# Substitutions in a minibinder against a DUF371 domain-containing protein

The target was a DUF371 domain-containing protein from Methanobacteriaceae, possibly a single domain of the full protein. The site lay almost entirely in loops, with many charged and polar side chains.

Target sequence: MNFEIMARGHPNVSSIHKSTFEITKDKSLTKAGDCIIGLDMNKSMLDFPEDFKNKLQSSSTKVTVQLKTDNGYDEIHGRGDSNLELSHETDMVIRKSTFTCNRTLMVEADKAACDLNRDLIEDLINGKRLYVNIILD

Starting binder, 69 residues: QNYTEAEVKALLKRKFKEMKKALKNGDKARAQKLFKEMKALFAQYPGIIQNDIDDDGPTMYDAESIANQ

The predicted pose of the binder on its target:
Amino acid sequence: MNFEIMARGHPNVSSIHKSTFEITKDKSLTKAGDCIIGLDMNKSMLDFPEDFKNKLQSSSTKVTVQLKTDNGYDEIHGRGDSNLELSHETDMVIRKSTFTCNRTLMVEADKAACDLNRDLIEDLINGKRLYVNIILD
Amino acid sequence: QNYTEAEVKALLKRKFKEMKKALKNGDKARAQKLFKEMKALFAQYPGIIQNDIDDDGPTMYDAESIANQ
């Protein structure tokens, strides 16, 4: 079961936040937002099919996020959680911690913004297209 | 206005703590006020980033989202 999202980078992407990374439908980014790696995403968590949401709302579900640009690739592994709301209109957050709120996609992720492939991040700093694939096992 | 970066980071950490307390107590109006004050400080001191004020829990953006529910 998978879900695909497209986004884009921005000159202010730094991808150095130590505990999260985020993709958003918003169009603007300041340097303070060091967790945000992708903007203008074409879908949000509100667009998840009901069966996708239901599977993600279990702590036993393994989640893989694949990130791809022209010159970079990364995979992030973590899990779903029964407390996920999956209801934020614009934002989607991957977390190393177990914190859940309406922005949280997955918890116990093995990578945060600072851990992501630097060829990927360099493409995003240059404003290139980001392909996101969310895979549930 | 003449504060060092370290003084502004300390101020932001205190405001973030207070914002989280306000949310825990259900005081959304105080949380929103604190968020606006923090945004103003980030705008005045562009060398300061989220990593500088985080404590590995929710971020400032998480707290903003909760306050707006």

All structures and binding effects described here were predicted by computation, and none was measured. Each mutant was made from and compared with the parent, the best design at that point.

## A31→V/D56→E

Binder A31, in helix 2, had no stable target contact, and loop residue D56 grazed target K18 and S97. With A31→V/D56→E, the binder was predicted to bind much more tightly, and this mutant became the parent.

V31 also lacked stable contacts, and E56 brushed target S19 and S97. Binder Q50 gained a hydrogen bond to target D34, and binder Q69 engaged target E85 and N102, while binder N51 and Y61 lost some contacts. The gain may have been indirect, and neither change could be credited alone.

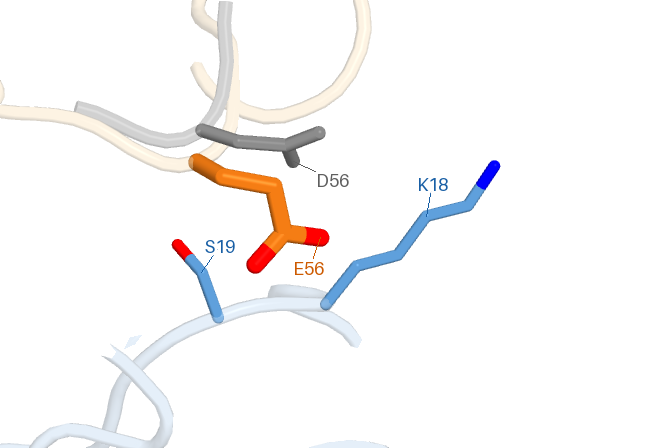
D56→E with target K18 and S19, showing the old side chain in gray, the new in orange and target residues in blue. Each close-up shows one of several predicted models, with close polar atoms joined by dashes; the description keeps to bonds found in a majority of the models.

## T59→Y

Binder loop residue T59 lightly touched target H17 and R103. The T59→Y change severely hurt predicted binding and was discarded. The mutant could not be placed reliably on the target, perhaps because the aromatic ring was too bulky here.

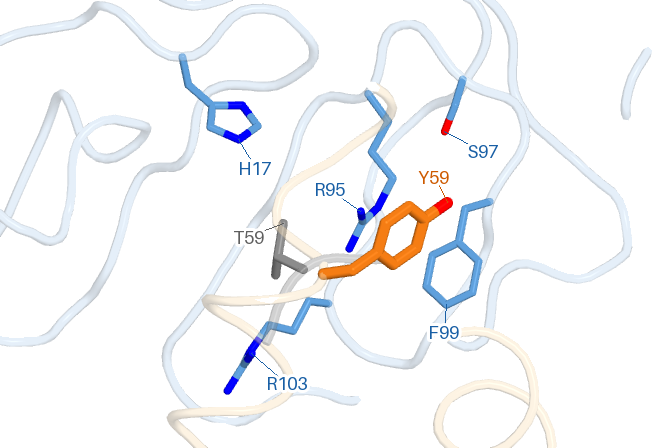
T59→Y with target H17, R95, S97, F99 and R103.

## E56→K

Binder E56 sat at the edge of target S19 and S97. For E56→K, computed binding deteriorated, so glutamate stayed. K56 grazed only target S19, and binder Q50 lost its hydrogen bond to target D34. A positive charge may be poorly suited to a site bearing K18, R95 and R103.

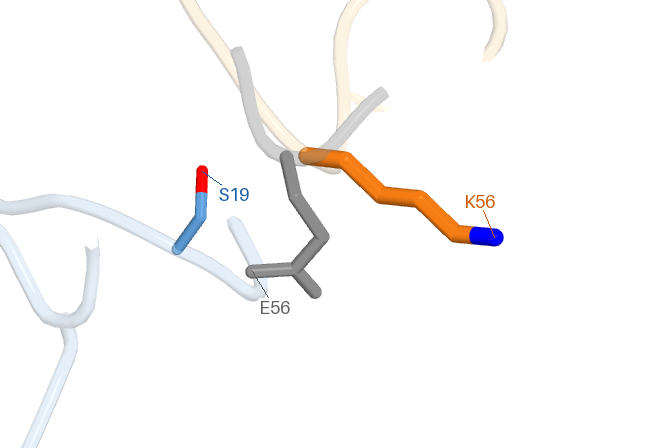
E56→K with target S19.

## F42→L/D54→S

Binder F42, in helix 2, rested against target A32, and loop residue D54 hydrogen-bonded to target H17. F42→L/D54→S gave a far poorer predicted binder than the parent and was dropped.

L42 lost stable contact, and S54 only skimmed target H17. Binder Q50, S65 and Q69 also lost contacts. Both smaller side chains may have lacked reach, but their effects were not separated.

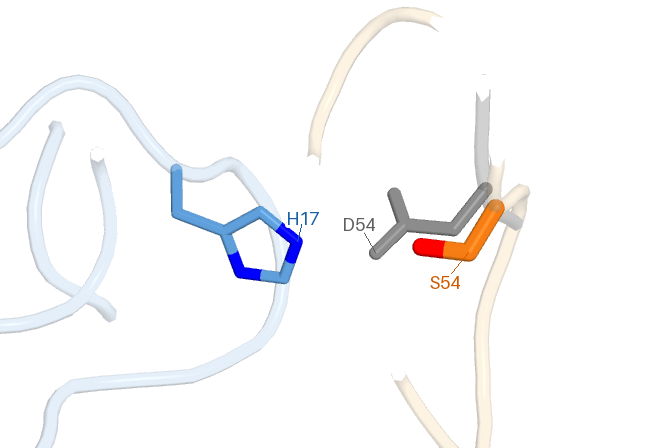
D54→S with target H17.

## Q50→S

Binder loop residue Q50 lay against target H17, hydrogen-bonded to D34 and shared a backbone hydrogen bond with A32. With Q50→S introduced, predicted affinity fell sharply, and the parent was kept.

Serine preserved only the backbone bond. Contacts shifted elsewhere, with gains at binder N51, D54 and Y61 and losses at F42, D62 and Q69. Glutamine may therefore have helped to seat the binder as a whole.

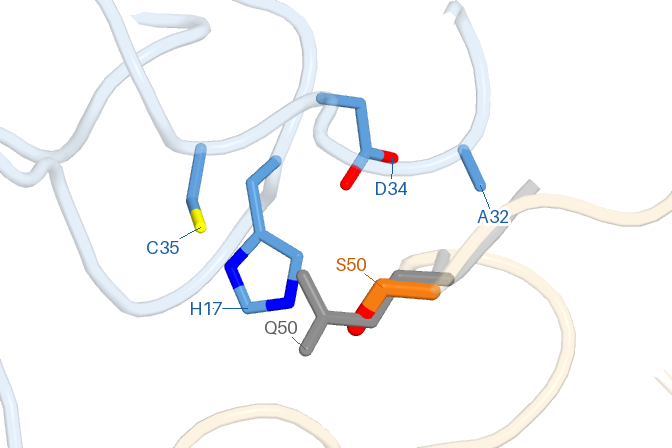
Q50→S with target H17, A32, D34 and C35.

## Y61→D/S65→Q

In binder helix 3, Y61 grazed target R103, while S65 contacted that arginine and hydrogen-bonded to target H88 and N102. In the model, Y61→D/S65→Q greatly weakened the interface and was rejected. No dependable binding geometry emerged. Glutamine may have been too long for the serine's place, or the tyrosine may have mattered despite its light contact.

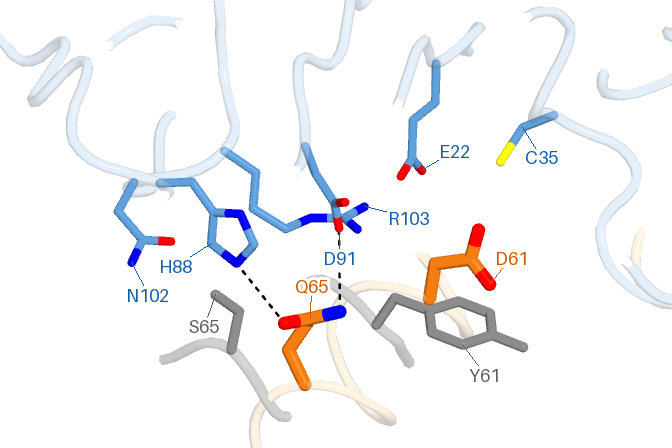
Y61→D/S65→Q with target E22, C35, H88, D91, N102 and R103.

## F16→H

Binder F16, in helix 1, made no lasting contact with the target. With F16→H, the binder was predicted to bind more tightly, and the change joined V31 and E56 in the parent.

H16 made no lasting contact either, and the interface did not explain the gain. The hydrogen bond from binder Q50 to target D34 disappeared, suggesting that it was dispensable.

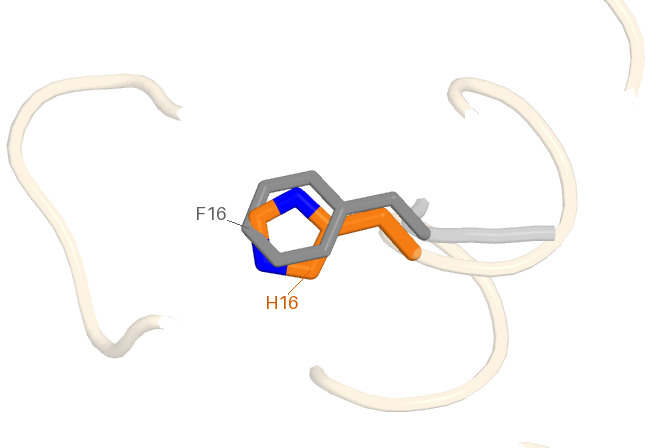
F16→H, with no target residue near enough to draw.

## D54→H/Q69→Y

Binder D54 hydrogen-bonded to target H17, and the C-terminal Q69 hydrogen-bonded to target E85 and leaned on N102. The D54→H/Q69→Y pair badly hurt predicted binding and was not kept. The binder's placement was uncertain, but either ring could have disrupted a polar contact.

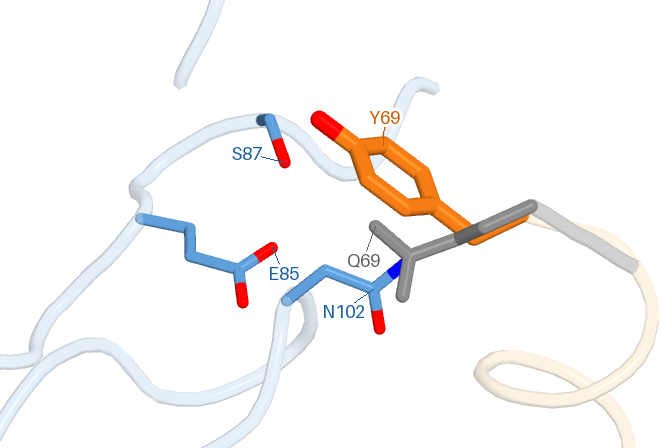
Q69→Y with target E85, S87 and N102.

## N51→T/E56→D

Binder loop residue N51 hydrogen-bonded to the backbone of target I16 and K18, lay against H17 and K18, and bonded to D34 through its own backbone. Binder E56 brushed target S97 and F99. For N51→T/E56→D, predicted binding held about steady, and the parent was retained.

T51 lost the bonds to the target backbone but still contacted target K18 and D34, adding a hydrogen bond to the latter that may have compensated. D56 remained peripheral and preserved the negative charge.

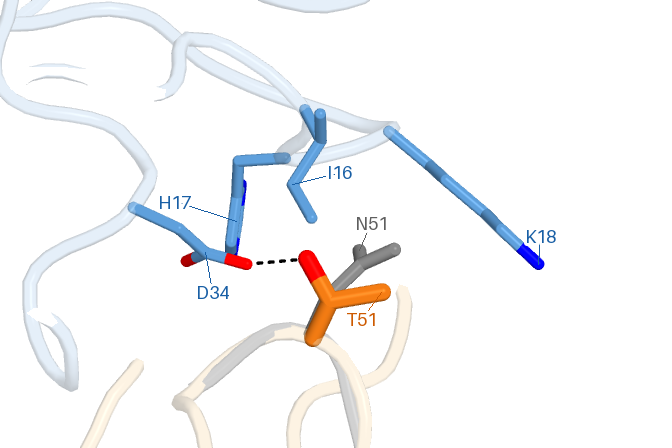
N51→T with target I16, H17, K18 and D34.

## Q50→P/P58→E

Binder Q50 shared a backbone hydrogen bond with target A32, and loop residue P58 rested on target F99. Q50→P/P58→E was predicted to be a much poorer binder than the parent and was set aside.

No reliable complex was obtained. Proline lacks an amide hydrogen and may have distorted the loop at position 50, while glutamate at 58 replaced a rigid, nonpolar partner for the target's aromatic ring.

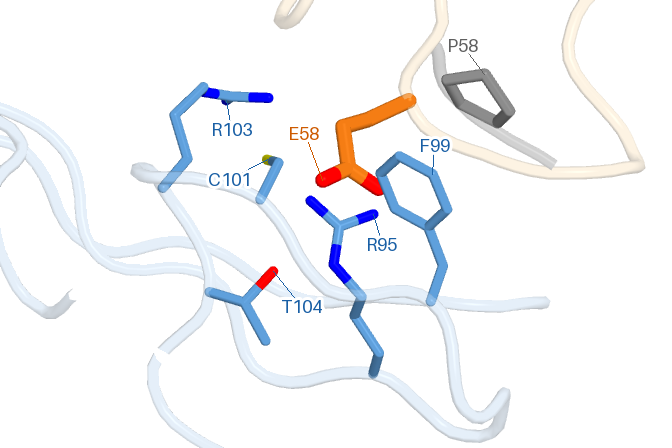
P58→E, overlaid on the parent's pose, with target R95, F99, C101, R103 and T104.

## N51→Y/S65→T

Binder N51 bonded to the backbone of target I16 and K18, and binder S65 to target H88 and N102. With N51→Y/S65→T introduced, computed affinity fell steeply, and both changes were dropped. The binding geometry was unresolved. A large ring at 51 or an added methyl at 65 could have crowded these polar contacts.

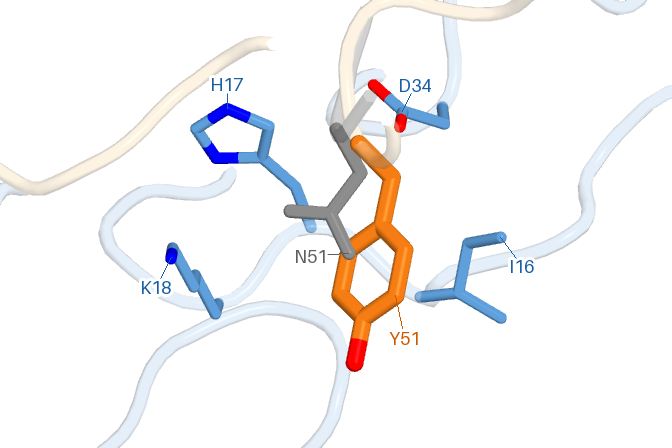
N51→Y with target I16, H17, K18 and D34.

## I49→W/Q50→M

Binder loop residue I49 nestled against target I16, A32 and D34, beside the backbone bond from binder Q50 to target A32. Modelling indicated that I49→W/Q50→M greatly weakened the interface, so the parent stood.

W49 spread across target S14, I16, K31 and D34, while M50 touched target A32 without the backbone bond. The pair may have displaced the loop, with the broader tryptophan contact failing to compensate.

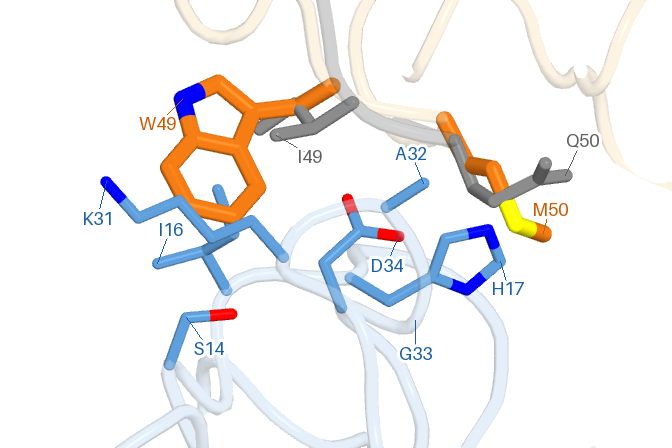
I49→W/Q50→M with target S14, I16, H17, K31, A32, G33 and D34.

## N51→K/D62→Q

Binder N51 linked target I16, K18 and D34. Binder D62, in helix 3, formed salt bridges with target R95 and R103 and contacted F99 and C101. With N51→K/D62→Q, the binder was expected to bind far less tightly and was discarded.

It could not be positioned with confidence. Both changes made the binder more positive beside basic target residues, and glutamine cannot form salt bridges, so electrostatics may have contributed.

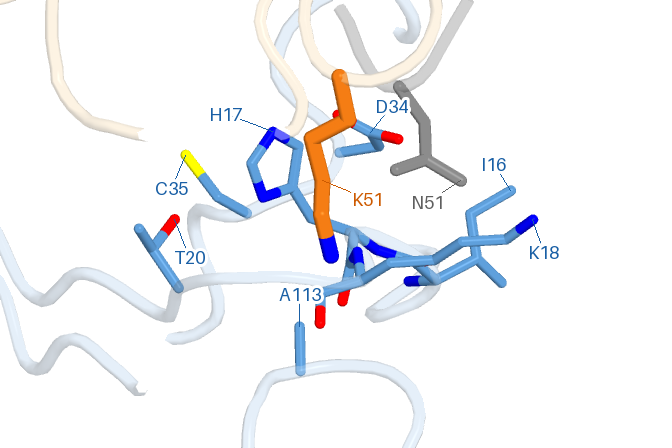
N51→K, overlaid on the parent's pose, with target I16, H17, K18, T20, D34, C35 and A113.

## Q50→H/S65→N

Binder Q50 bonded to the backbone of target A32, while binder S65 engaged target H88, N102 and R103. The Q50→H/S65→N pair hurt predicted binding and was not carried forward.

Both new residues kept those contacts, and H50 added target G33 and D34. Binder Y61 gained packing, but binder D62 and I66 lost target C101, and binder Q69 lost its bond to target E85. These losses may have outweighed the gains.

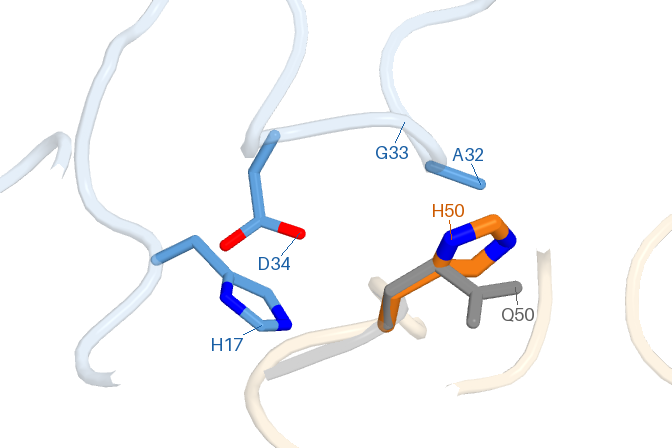
Q50→H with target H17, A32, G33 and D34.

## F42→H/D62→E

Binder F42 lay against target A32, and binder D62 paired with target R95 and R103. For F42→H/D62→E, predicted binding deteriorated severely, and the parent remained.

The modelled placement was unreliable. Glutamate kept the charge but may have been too long for the arginine pair, or the more polar histidine may have suited the alanine surface poorly.

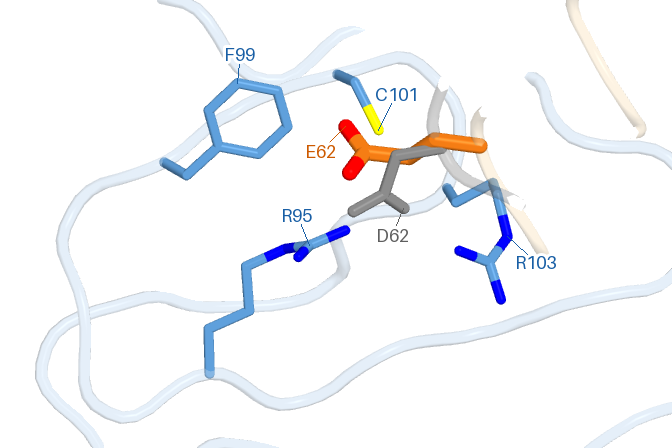
D62→E, overlaid on the parent's pose, with target R95, F99, C101 and R103.

## I48→Y

Binder loop residue I48 made only glancing contact with target A32. I48→Y yielded a far poorer predicted binder than the parent and was rejected. Y48 touched the same residue just as lightly, so the contacts did not explain the loss.

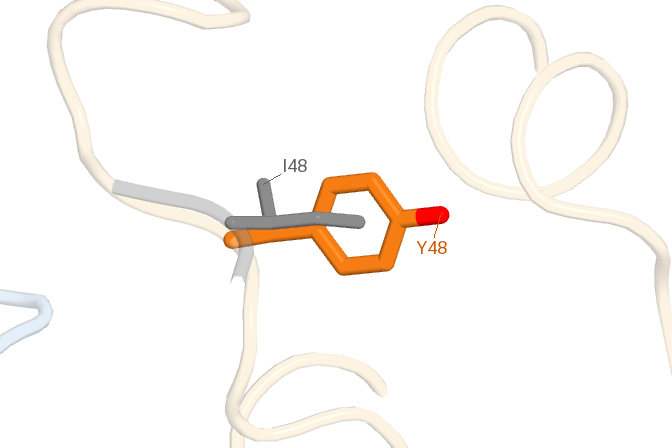
I48→Y, with no target residue near enough to draw.

## I48→P/E56→V

Binder I48 grazed target A32, and binder E56 skimmed target S97 and F99. With I48→P/E56→V introduced, predicted affinity fell sharply, and neither change was kept. No trustworthy arrangement emerged. Proline may have altered the loop's shape, and valine removed a possibly useful negative charge.

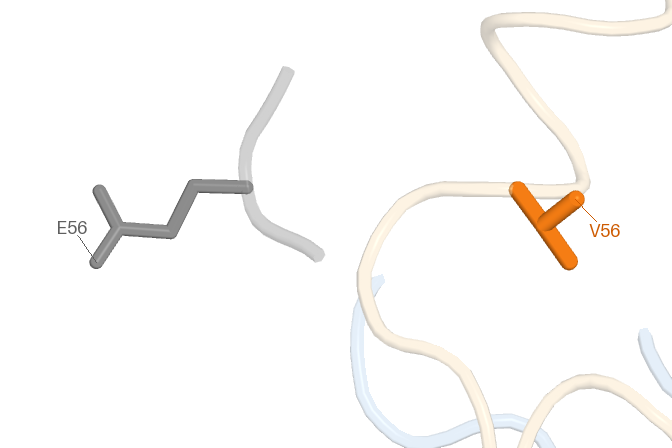
E56→V, overlaid on the parent's pose, with no target residue near enough to draw.

## N25→Q

Binder N25, in helix 1, had no persistent target contact. In the model, N25→Q left the interface about as strong as before, and the parent was kept. Q25 also lacked persistent contact, consistent with a tolerated, conservative change. Binder E56 gained a backbone hydrogen bond to target S97 without evident benefit.

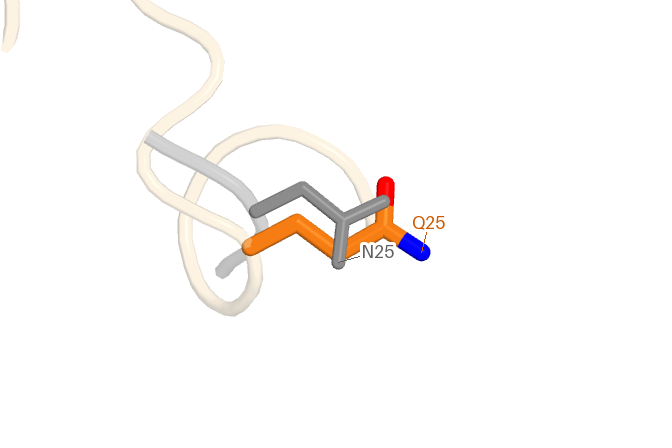
N25→Q, with no target residue near enough to draw.

## F16→H/A31→V/D56→E and the target's preferences

The best design carried F16→H/A31→V/D56→E. It was predicted to bind far better than the starting binder, and its interface was modelled with confidence.

Final sequence: QNYTEAEVKALLKRKHKEMKKALKNGDKARVQKLFKEMKALFAQYPGIIQNDIDDEGPTMYDAESIANQ

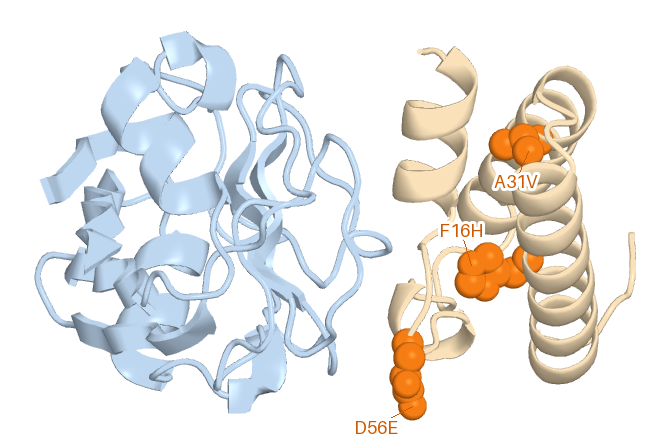
The final complex, with the target in pale blue, the binder in pale orange and side chains that differ from the start as orange spheres.

The retained changes lay outside the interface or at its edge. In the binder's central loop, the predictions favored isoleucine at 49 against target I16, A32 and D34, and glutamine at 50 with its backbone bonded to target A32. They also favored a compact hydrogen-bonding residue at 51, aspartate at 54 for target H17, an acidic residue at 56 and proline at 58 on target F99.

Elsewhere, they favored phenylalanine at 42 on target A32, aspartate at 62 for target R95 and R103, and serine at 65 for target H88 and N102. Binder I66, never varied, contacted target C101, and binder Q69 supplied a polar partner for target E85.

Many of these preferences came from paired changes and remained tentative. Single changes argued most directly against tyrosine at binder positions 48 and 59, serine at 50 and lysine at 56. More broadly, the predictions favored avoiding added bulk or positive charge in the loop that meets the target.